# Nanobody variants against a DUF493 domain-containing protein

The target is a DUF493 domain-containing protein, or one domain of it. The binding site covers part of its β-sheet and the adjoining loops.

Target sequence: METTPELQLDYPCHWEYKLVLSVEHNVTTLVQEILEERIHEVRKSQNSTKGNYASYTLRVLVHNADDRKMLFHLLKSHQHIKFVL

Starting nanobody (VHH, 126 residues): QVQLQESGGGLVQAGGSLRLSCAASGRTLSIQLTGWYRQAPGKEREFVATISRGGTTLYADSVKGRFTISRDNAKNTVYLQMNSLKPEDTAVYYCAAFARQPYYDSSFFRRYEVYWGQGTQVTVSS

A model of the two together, with the target as the first chain:
């Protein structure tokens, strides 16, 4: 039987996602569309001086593992977010 | 500092209703999110519902359609209306408030503290 280990966290907790998107997009606006009034903050992790992309750290309060996984998928599926880590 | 006091728990028959209250005192203007969690004996604490300062709600799937979270800003009180109660809803219900702190952490994100009430018992008999 093959299983993937389930990450165990003490919920609720602040979780961090790394987002990569084109510099032409406003990360604050994109994140606000998805998260609305959730407790969250986003800041630039690294300046893009050689390419068209920048990375950002998004910290969000998550309430359980289903919430954390659902947010990952919502972020990953957004048309203007290139990568989510 | 924020203090929370839950009330409204008790014994109720399956199919019945209860309304829980969570009254906040102290630095209540710092509260950005208030919610309910529950813990049954021998189980991990479980998310139930939250309401933001702006009124946005979030519910666990197990309670959607049966529970409603609301707030009365004049009384600094958050309510959980629990309808169609089931024996599996039996638990100690804890109020939690997430308050913004005036300082940022070492990664320059805004700090939040969580404050817990002491809990109120809800028992649903079959």
């Amino acid at each position: 039987m093959e299983t993937t280990p389930e990450l165990q966290l003490d919920y609720p907790c602040h979780w961090e996602y790394k987002l990569v998107l084109s510099v032409e997009h406003n990360v604050t606006t994109l994140v606000q569309e998805i998260l609305e009034e959730r407790i969250h903050e986003v800041r630039k992790s690294q300046n893009s001086t050689k390419g068209n992309y920048a990375s950002y750290t998004l910290r969000v309060l998550v309430h359980n593992a289903d919430d954390r996984k659902m947010l990952f998928h919502l972020l990953k599926s957004h048309q203007h977010i290139k990568f989510v880590l | 500092q924020v203090q929370l006091q839950e009330s409204g728990g008790g014994l109720v028959q399956a199919g019945g209703s209860l309304r829980l209250s969570c009254a906040a005192s102290g630095r209540t203007l710092s509260i950005q999110l208030t919610g309910w969690y529950r813990q049954a004996p021998g189980k991990e604490r479980e998310f139930v519902a939250t309401i933001s300062r702006g009124g946005t709600t979030l519910y666990a799937d197990s309670v959607k359609g049966r529970f409603t979270i609301s707030r009365d800003n004049a009384k600094n009180t958050v309510y959980l209306q629990m309808n169609s109660l089931k024996p599996e809803d039996t638990a100690v219900y804890y109020c939690a408030a997430f308050a913004r702190q005036p300082y940022y952490d070492s990664s320059f994100f805004r700090r939040y503290e969580v404050y817990w009430g002491q809990g109120t018992q809800v028992t649903v008999s079959s």

All structures here are computed, and every binding effect is a prediction drawn from them, not a measurement. Numbering runs sequentially along each chain, without an antibody scheme. Each step edits the baseline, meaning the best binder so far, and is compared with it.

1. Asp105Arg, Ser107Gly and Phe109Tyr all change CDR3. Asp105 forms a salt bridge with target Arg59, Ser107 has a backbone hydrogen bond to target Arg43, and Phe109 lies across the target's Glu41, Val42, Arg43, Thr57 and Arg59. What follows for predicted binding is a large impairment. The variant cannot be placed reliably on the target, and this step does not separate the three edits.

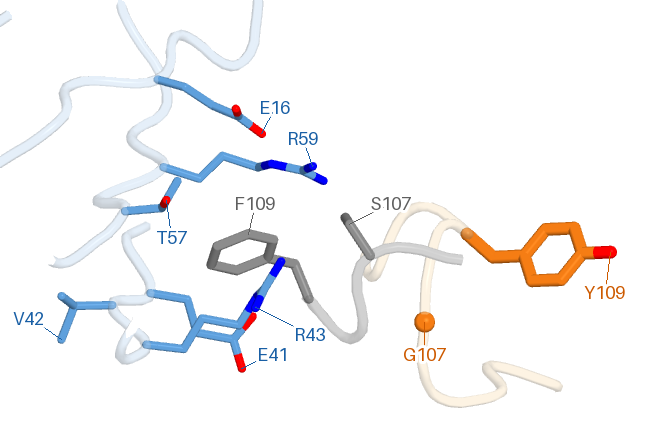
Phe109Tyr and Ser107Gly laid onto the baseline pose, with old side chains in gray, new ones in orange and target residues, including Glu41, Arg43 and Arg59, in blue. Here and below, any dashes link polar atoms that lie close in one sampled model; the description keeps to bonds found in a majority of the models.

2. Asp105Arg alone replaces the CDR3 partner of target Arg59. The prediction reads as a large loss for binding, with no dependable pose. The likely reason is that the edit removes a salt bridge and sets one positive charge against another.

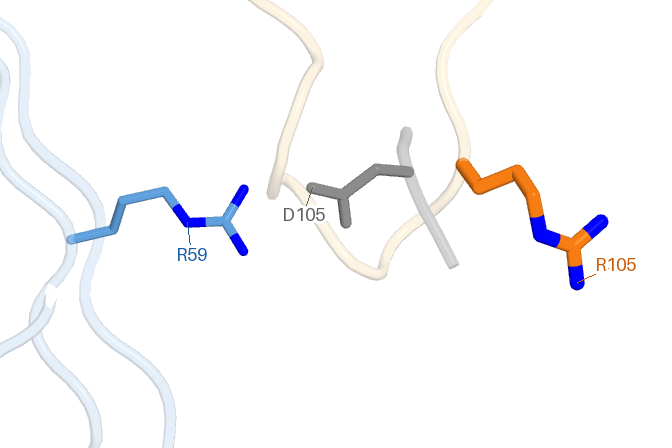
Asp105Arg laid onto the baseline pose, beside target Arg59.

3. Ser52Asn and Gly54Lys sit in CDR2, where Ser52 hydrogen-bonds to the target's loop residue Glu37 and Gly54 grazes it. With both in place, the binder is predicted to bind much worse. No trustworthy complex emerges. The longer asparagine may not fit serine's hydrogen-bond geometry, but either edit could be responsible.

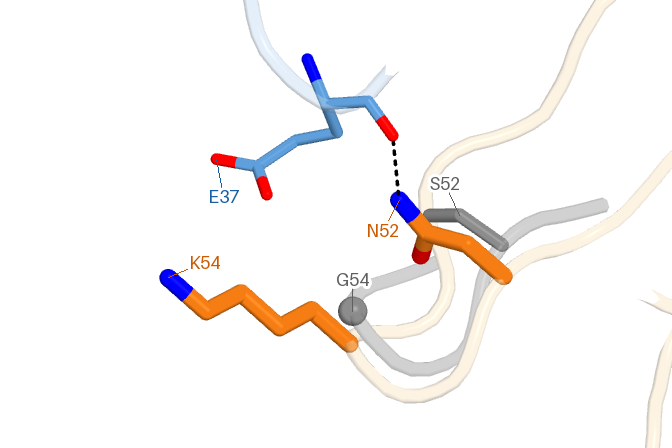
Ser52Asn and Gly54Lys with target Glu37.

4. Leu29Ser, Thr56Ser and Phe108Gly change CDR1, CDR2 and CDR3 respectively. Thr56 rests against target Glu37 and hydrogen-bonds to it through backbone and side chain, while Leu29 and Phe108 have no consistent target contact. According to the structural model, the edits greatly increase binding, and all three enter the baseline. Ser56 keeps its contacts with target Glu37 apart from the backbone bond, Gly108 brushes target Glu41 and Arg43, and binder Arg110 loses its salt bridge to target Glu41. These contacts do not explain the gain. Glycine may let CDR3 settle more easily, but no edit can be credited alone.

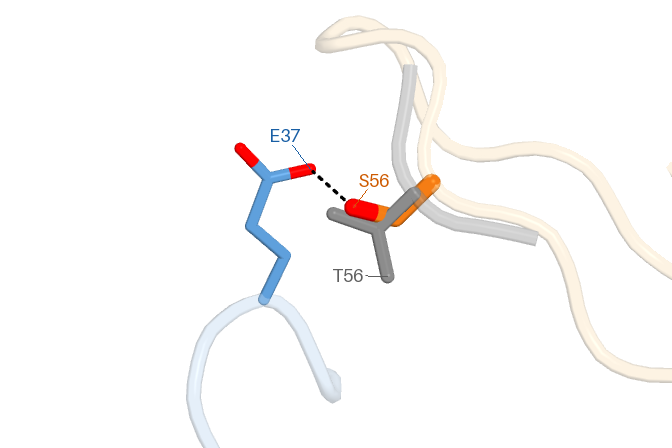
Thr56Ser with target Glu37.

5. Phe109Ala removes the CDR3 ring that covers the target's Glu41, Arg43, Thr57 and Arg59. The predicted call is sharply reduced binding, and the pose becomes uncertain. Long charged side chains have nonpolar stems on which a ring can rest, and a methyl group is probably too small to cover them.

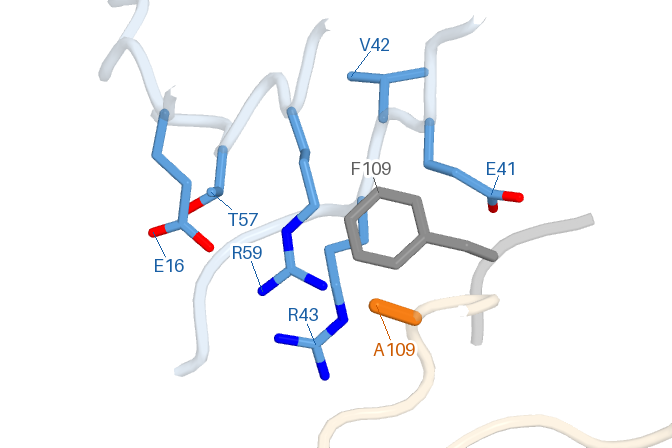
Phe109Ala with target Glu16, Glu41, Val42, Arg43, Thr57 and Arg59.

6. Leu58Glu changes a CDR2 residue in light contact with target Arg38 and His63. The computed result is a severe impairment of binding. The variant has no reliable placement, and such slight contacts hardly account for the effect. One possibility is that a carboxylate here is costly to shield from water or meets nearby acidic groups.

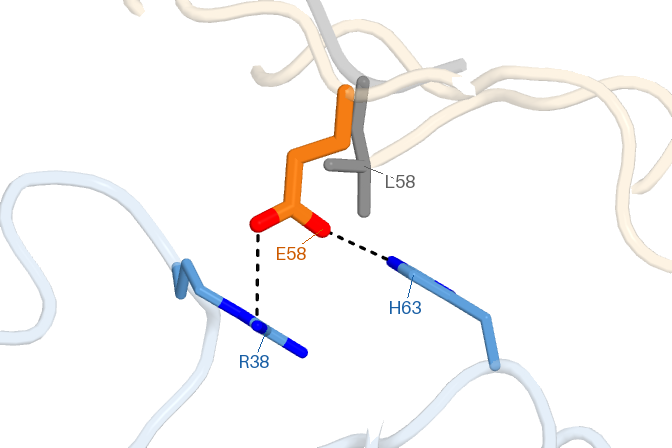
Leu58Glu with target Arg38 and His63.

7. Asp105Ser puts a small neutral side chain where aspartate pairs with target Arg59. This amounts to a heavy loss for predicted binding, and no clear pose is found. Serine brings no repulsion, so losing the aspartate and its salt bridge seems sufficient to do the damage.

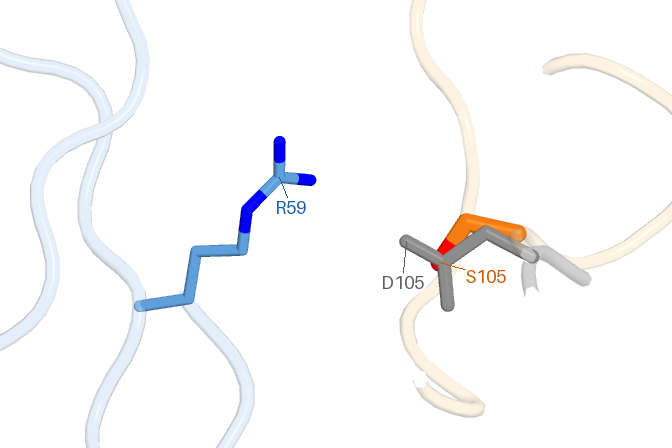
Asp105Ser with target Arg59.

8. Phe109Asp swaps the ring over target Glu41, Arg43, Thr57 and Arg59 for a short acid. With this edit in place, the binder is expected to bind worse. It adopts a different pose, in which Asp109 lies against target Arg38 and Ile39 and hydrogen-bonds to the latter's backbone. Despite the two arginines in the original patch, a negative charge apparently cannot replace the ring's broad packing.

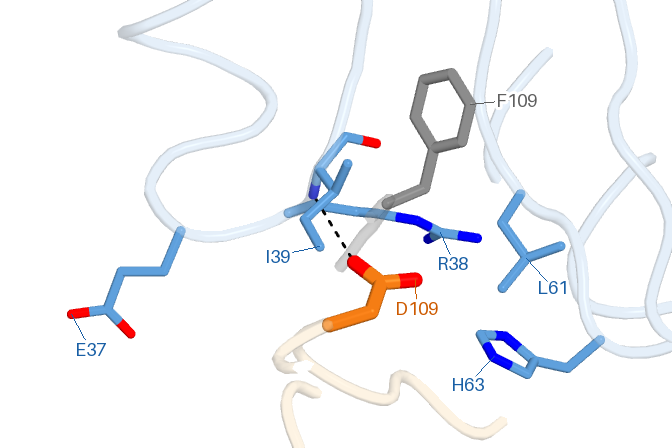
Phe109Asp, with the old binder laid onto the new pose, near target Glu37, Arg38, Ile39, Leu61 and His63.

9. Gly54Arg in CDR2 is combined with Ser107Asp and Phe109Gln in CDR3. Gly54 just reaches target Glu37, Ser107 skims target Arg43 and Arg59, and Phe109 covers the sheet patch around those arginines. In the model, the combination strongly decreases binding and leaves the pose unresolved. Loss of the ring is a plausible contributor, given steps 5 and 8, though the other edits may also matter.

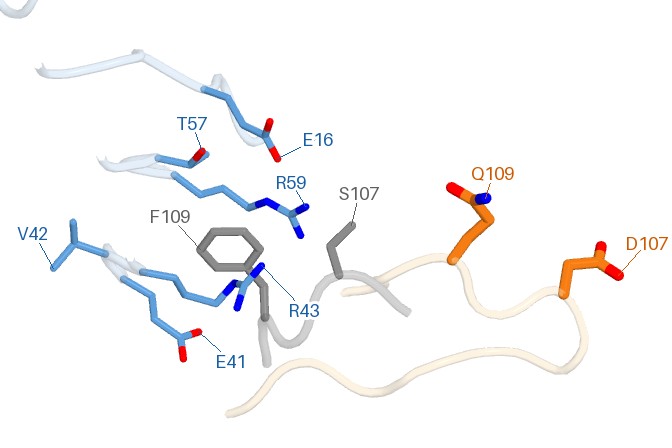
Phe109Gln and Ser107Asp laid onto the baseline pose, near target Glu41, Arg43, Thr57 and Arg59.

10. Thr50Ser and Leu58Ala shorten CDR2 side chains, and Phe98Asn changes CDR3. Thr50 and Leu58 both graze target His63, Leu58 also reaches target Arg38, and Phe98 sits against target Pro12 and Leu61. The prediction is for much reduced binding, without a credible pose. Each edit removes nonpolar surface, so poorer packing is a likely cause, but their shares are unknown.

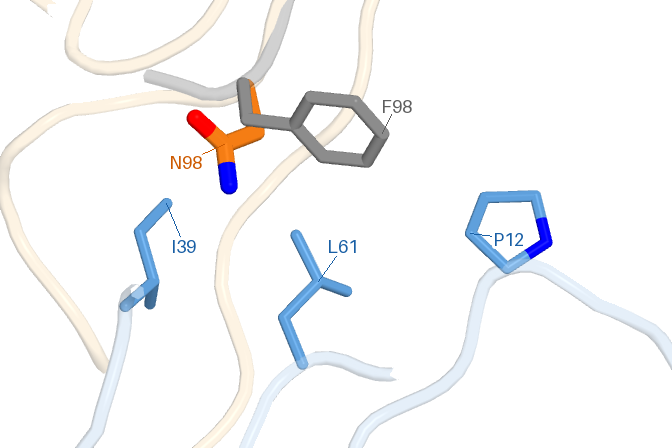
Phe98Asn laid onto the baseline pose, with target Pro12, Ile39 and Leu61.

11. The binder is changed by Gly54Pro, Asp105Glu and Gly108Glu. Gly54 brushes target Glu37, Asp105 pairs with target Arg59, and Gly108 lightly meets target Glu41 and Arg43. A large impairment of predicted binding follows, and no new contacts can be read with confidence. Glutamate keeps the charge at binder position 105 but may be too long. Replacing either glycine could equally distort a loop.

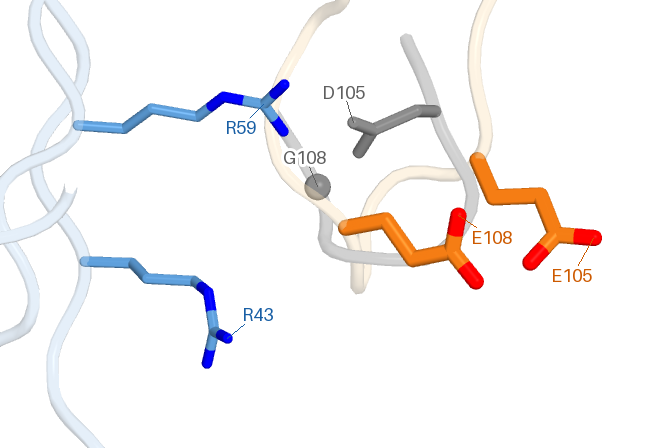
Gly108Glu and Asp105Glu with target Arg43 and Arg59.

12. Arg111Ile replaces a CDR3 residue that has no lasting contact with the target. The prediction reads as a gain for binding, and the edit joins the baseline. Ile111 makes no consistent contact either, and binder Ser56 loses a hydrogen bond to target Glu37, so the contacts offer no explanation. The β-branched side chain may help hold CDR3 in shape.

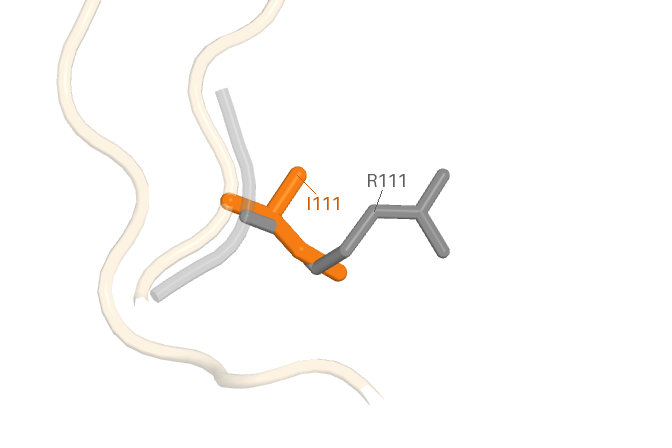
Arg111Ile, with no target residue close enough to be drawn.

13. Asp105Thr exchanges the partner of target Arg59 for a neutral residue of similar size. With threonine in place, the binder is predicted to bind far worse, and its placement is unreliable. As with serine, a hydroxyl appears to be no substitute for the carboxylate.

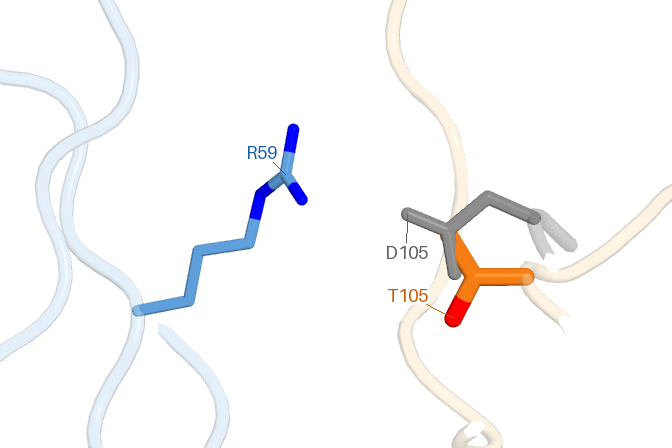
Asp105Thr with target Arg59.

14. Asp105Arg, now on the current baseline, reverses the charge that pairs with target Arg59. According to the model, it greatly decreases binding. This time the structure shows binder Arg105 close to target Arg59, which supports the inference that repulsion has replaced attraction.

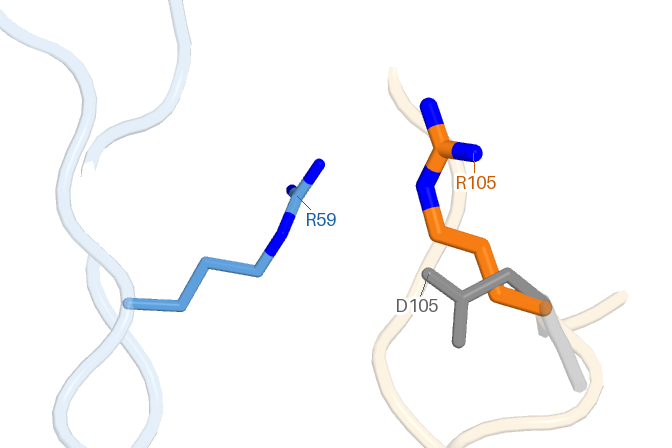
Asp105Arg with target Arg59.

15. Leu33Glu in CDR1 accompanies Gly54Lys in CDR2. Leu33 rests on target Ile39, and Gly54 only grazes target Glu37. The predicted call is enhanced binding, and both edits enter the baseline. Glu33 hydrogen-bonds to target His63, and Lys54 lies along target Glu37, a suitable charge match although no salt bridge appears. Binder Thr50 and Phe98 now press against target His63, and binder Phe47 against target Asn64. A closer fit around that loop may explain the gain, which belongs to the pair. Since Lys54 is tolerated here, Ser52Asn becomes the likelier cause in step 3, though the backgrounds differ.

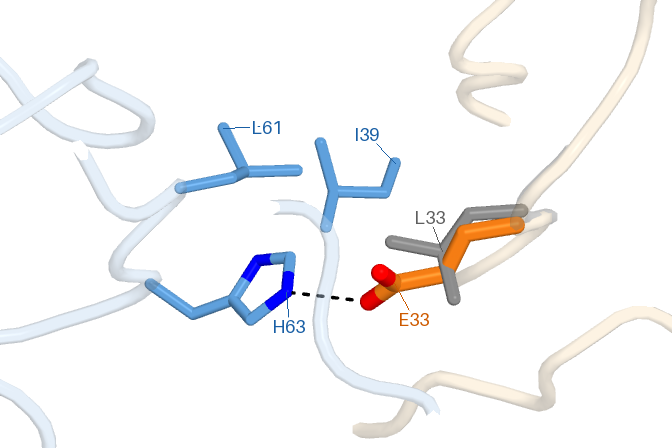
Leu33Glu with target Ile39, Leu61 and His63.

16. Ser56Leu changes CDR2, while Arg110Ser and Tyr112Ile change CDR3. Ser56 touches target Glu37 and has a backbone hydrogen bond to it, and Arg110 leans on target Glu41. Tyr112 contacts target His14, Ile39 and Glu41, hydrogen-bonding to the last. What follows for predicted binding is about no net effect, so the baseline stays. Leu56 lies against target Glu37 and Arg38, Ser110 hydrogen-bonds to target Glu41 through backbone and side chain, and Ile112 still covers target His14 and Ile39. Binder Glu33 gains contact with target Ile39, while binder Phe109 loses target Val42. The gains and losses may simply cancel.

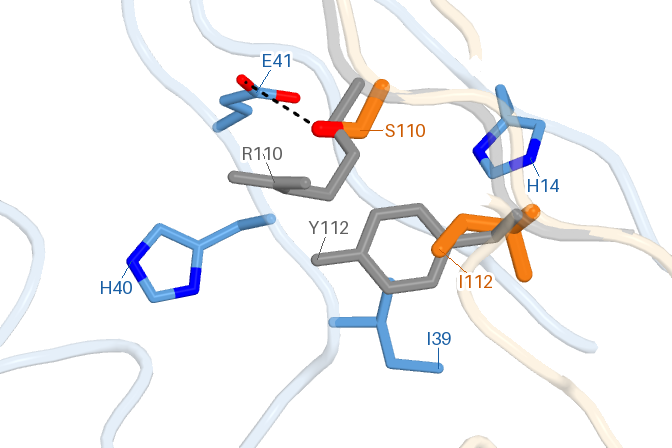
Tyr112Ile and Arg110Ser with target His14, Ile39, His40 and Glu41.

The best design overall is the step 15 variant, which carries Leu29Ser, Leu33Glu, Gly54Lys, Thr56Ser, Phe108Gly and Arg111Ile. It is predicted to bind far better than the start, and its interface is modeled with confidence.

Final sequence: QVQLQESGGGLVQAGGSLRLSCAASGRTSSIQETGWYRQAPGKEREFVATISRKGSTLYADSVKGRFTISRDNAKNTVYLQMNSLKPEDTAVYYCAAFARQPYYDSSGFRIYEVYWGQGTQVTVSS

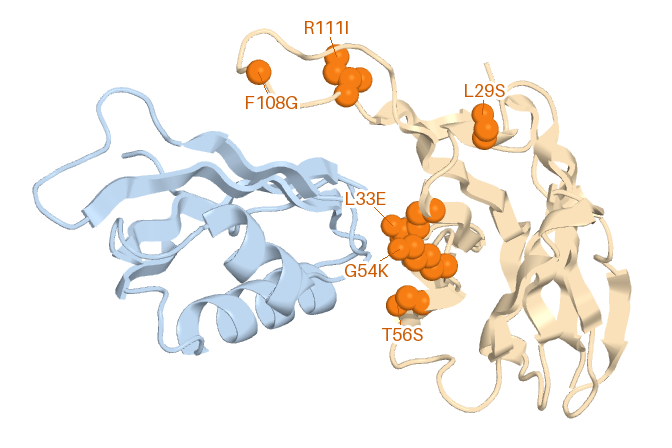
The whole final complex, with the target in pale blue, the binder in pale orange and side chains that differ from the start as orange spheres.

Against the target's sheet, the predictions most clearly favor aspartate at binder position 105, paired with target Arg59, and phenylalanine at 109, spread over target Glu41, Arg43, Thr57 and Arg59. Around target Pro12, Leu61 and His63, the favored design presents the aromatic residues Tyr37, Phe47, Phe98 and Trp116, plus a hydrogen bond from Glu33. Toward target Glu37 it presents small polar Ser52 and Ser56 and positive Lys54. None of the residues in these last two groups is tested alone. Isoleucine is favored over arginine at binder position 111, Ser29 and Gly108 are supported only together with Ser56, and positions 56, 110 and 112 tolerate at least one joint change.

The predictions argue against a neutral or positive residue at binder position 105, a small or acidic one at 109, and glutamate at 58, where the final design's leucine rests against target Asp67. With less certainty, they also argue against asparagine at binder positions 52 and 98.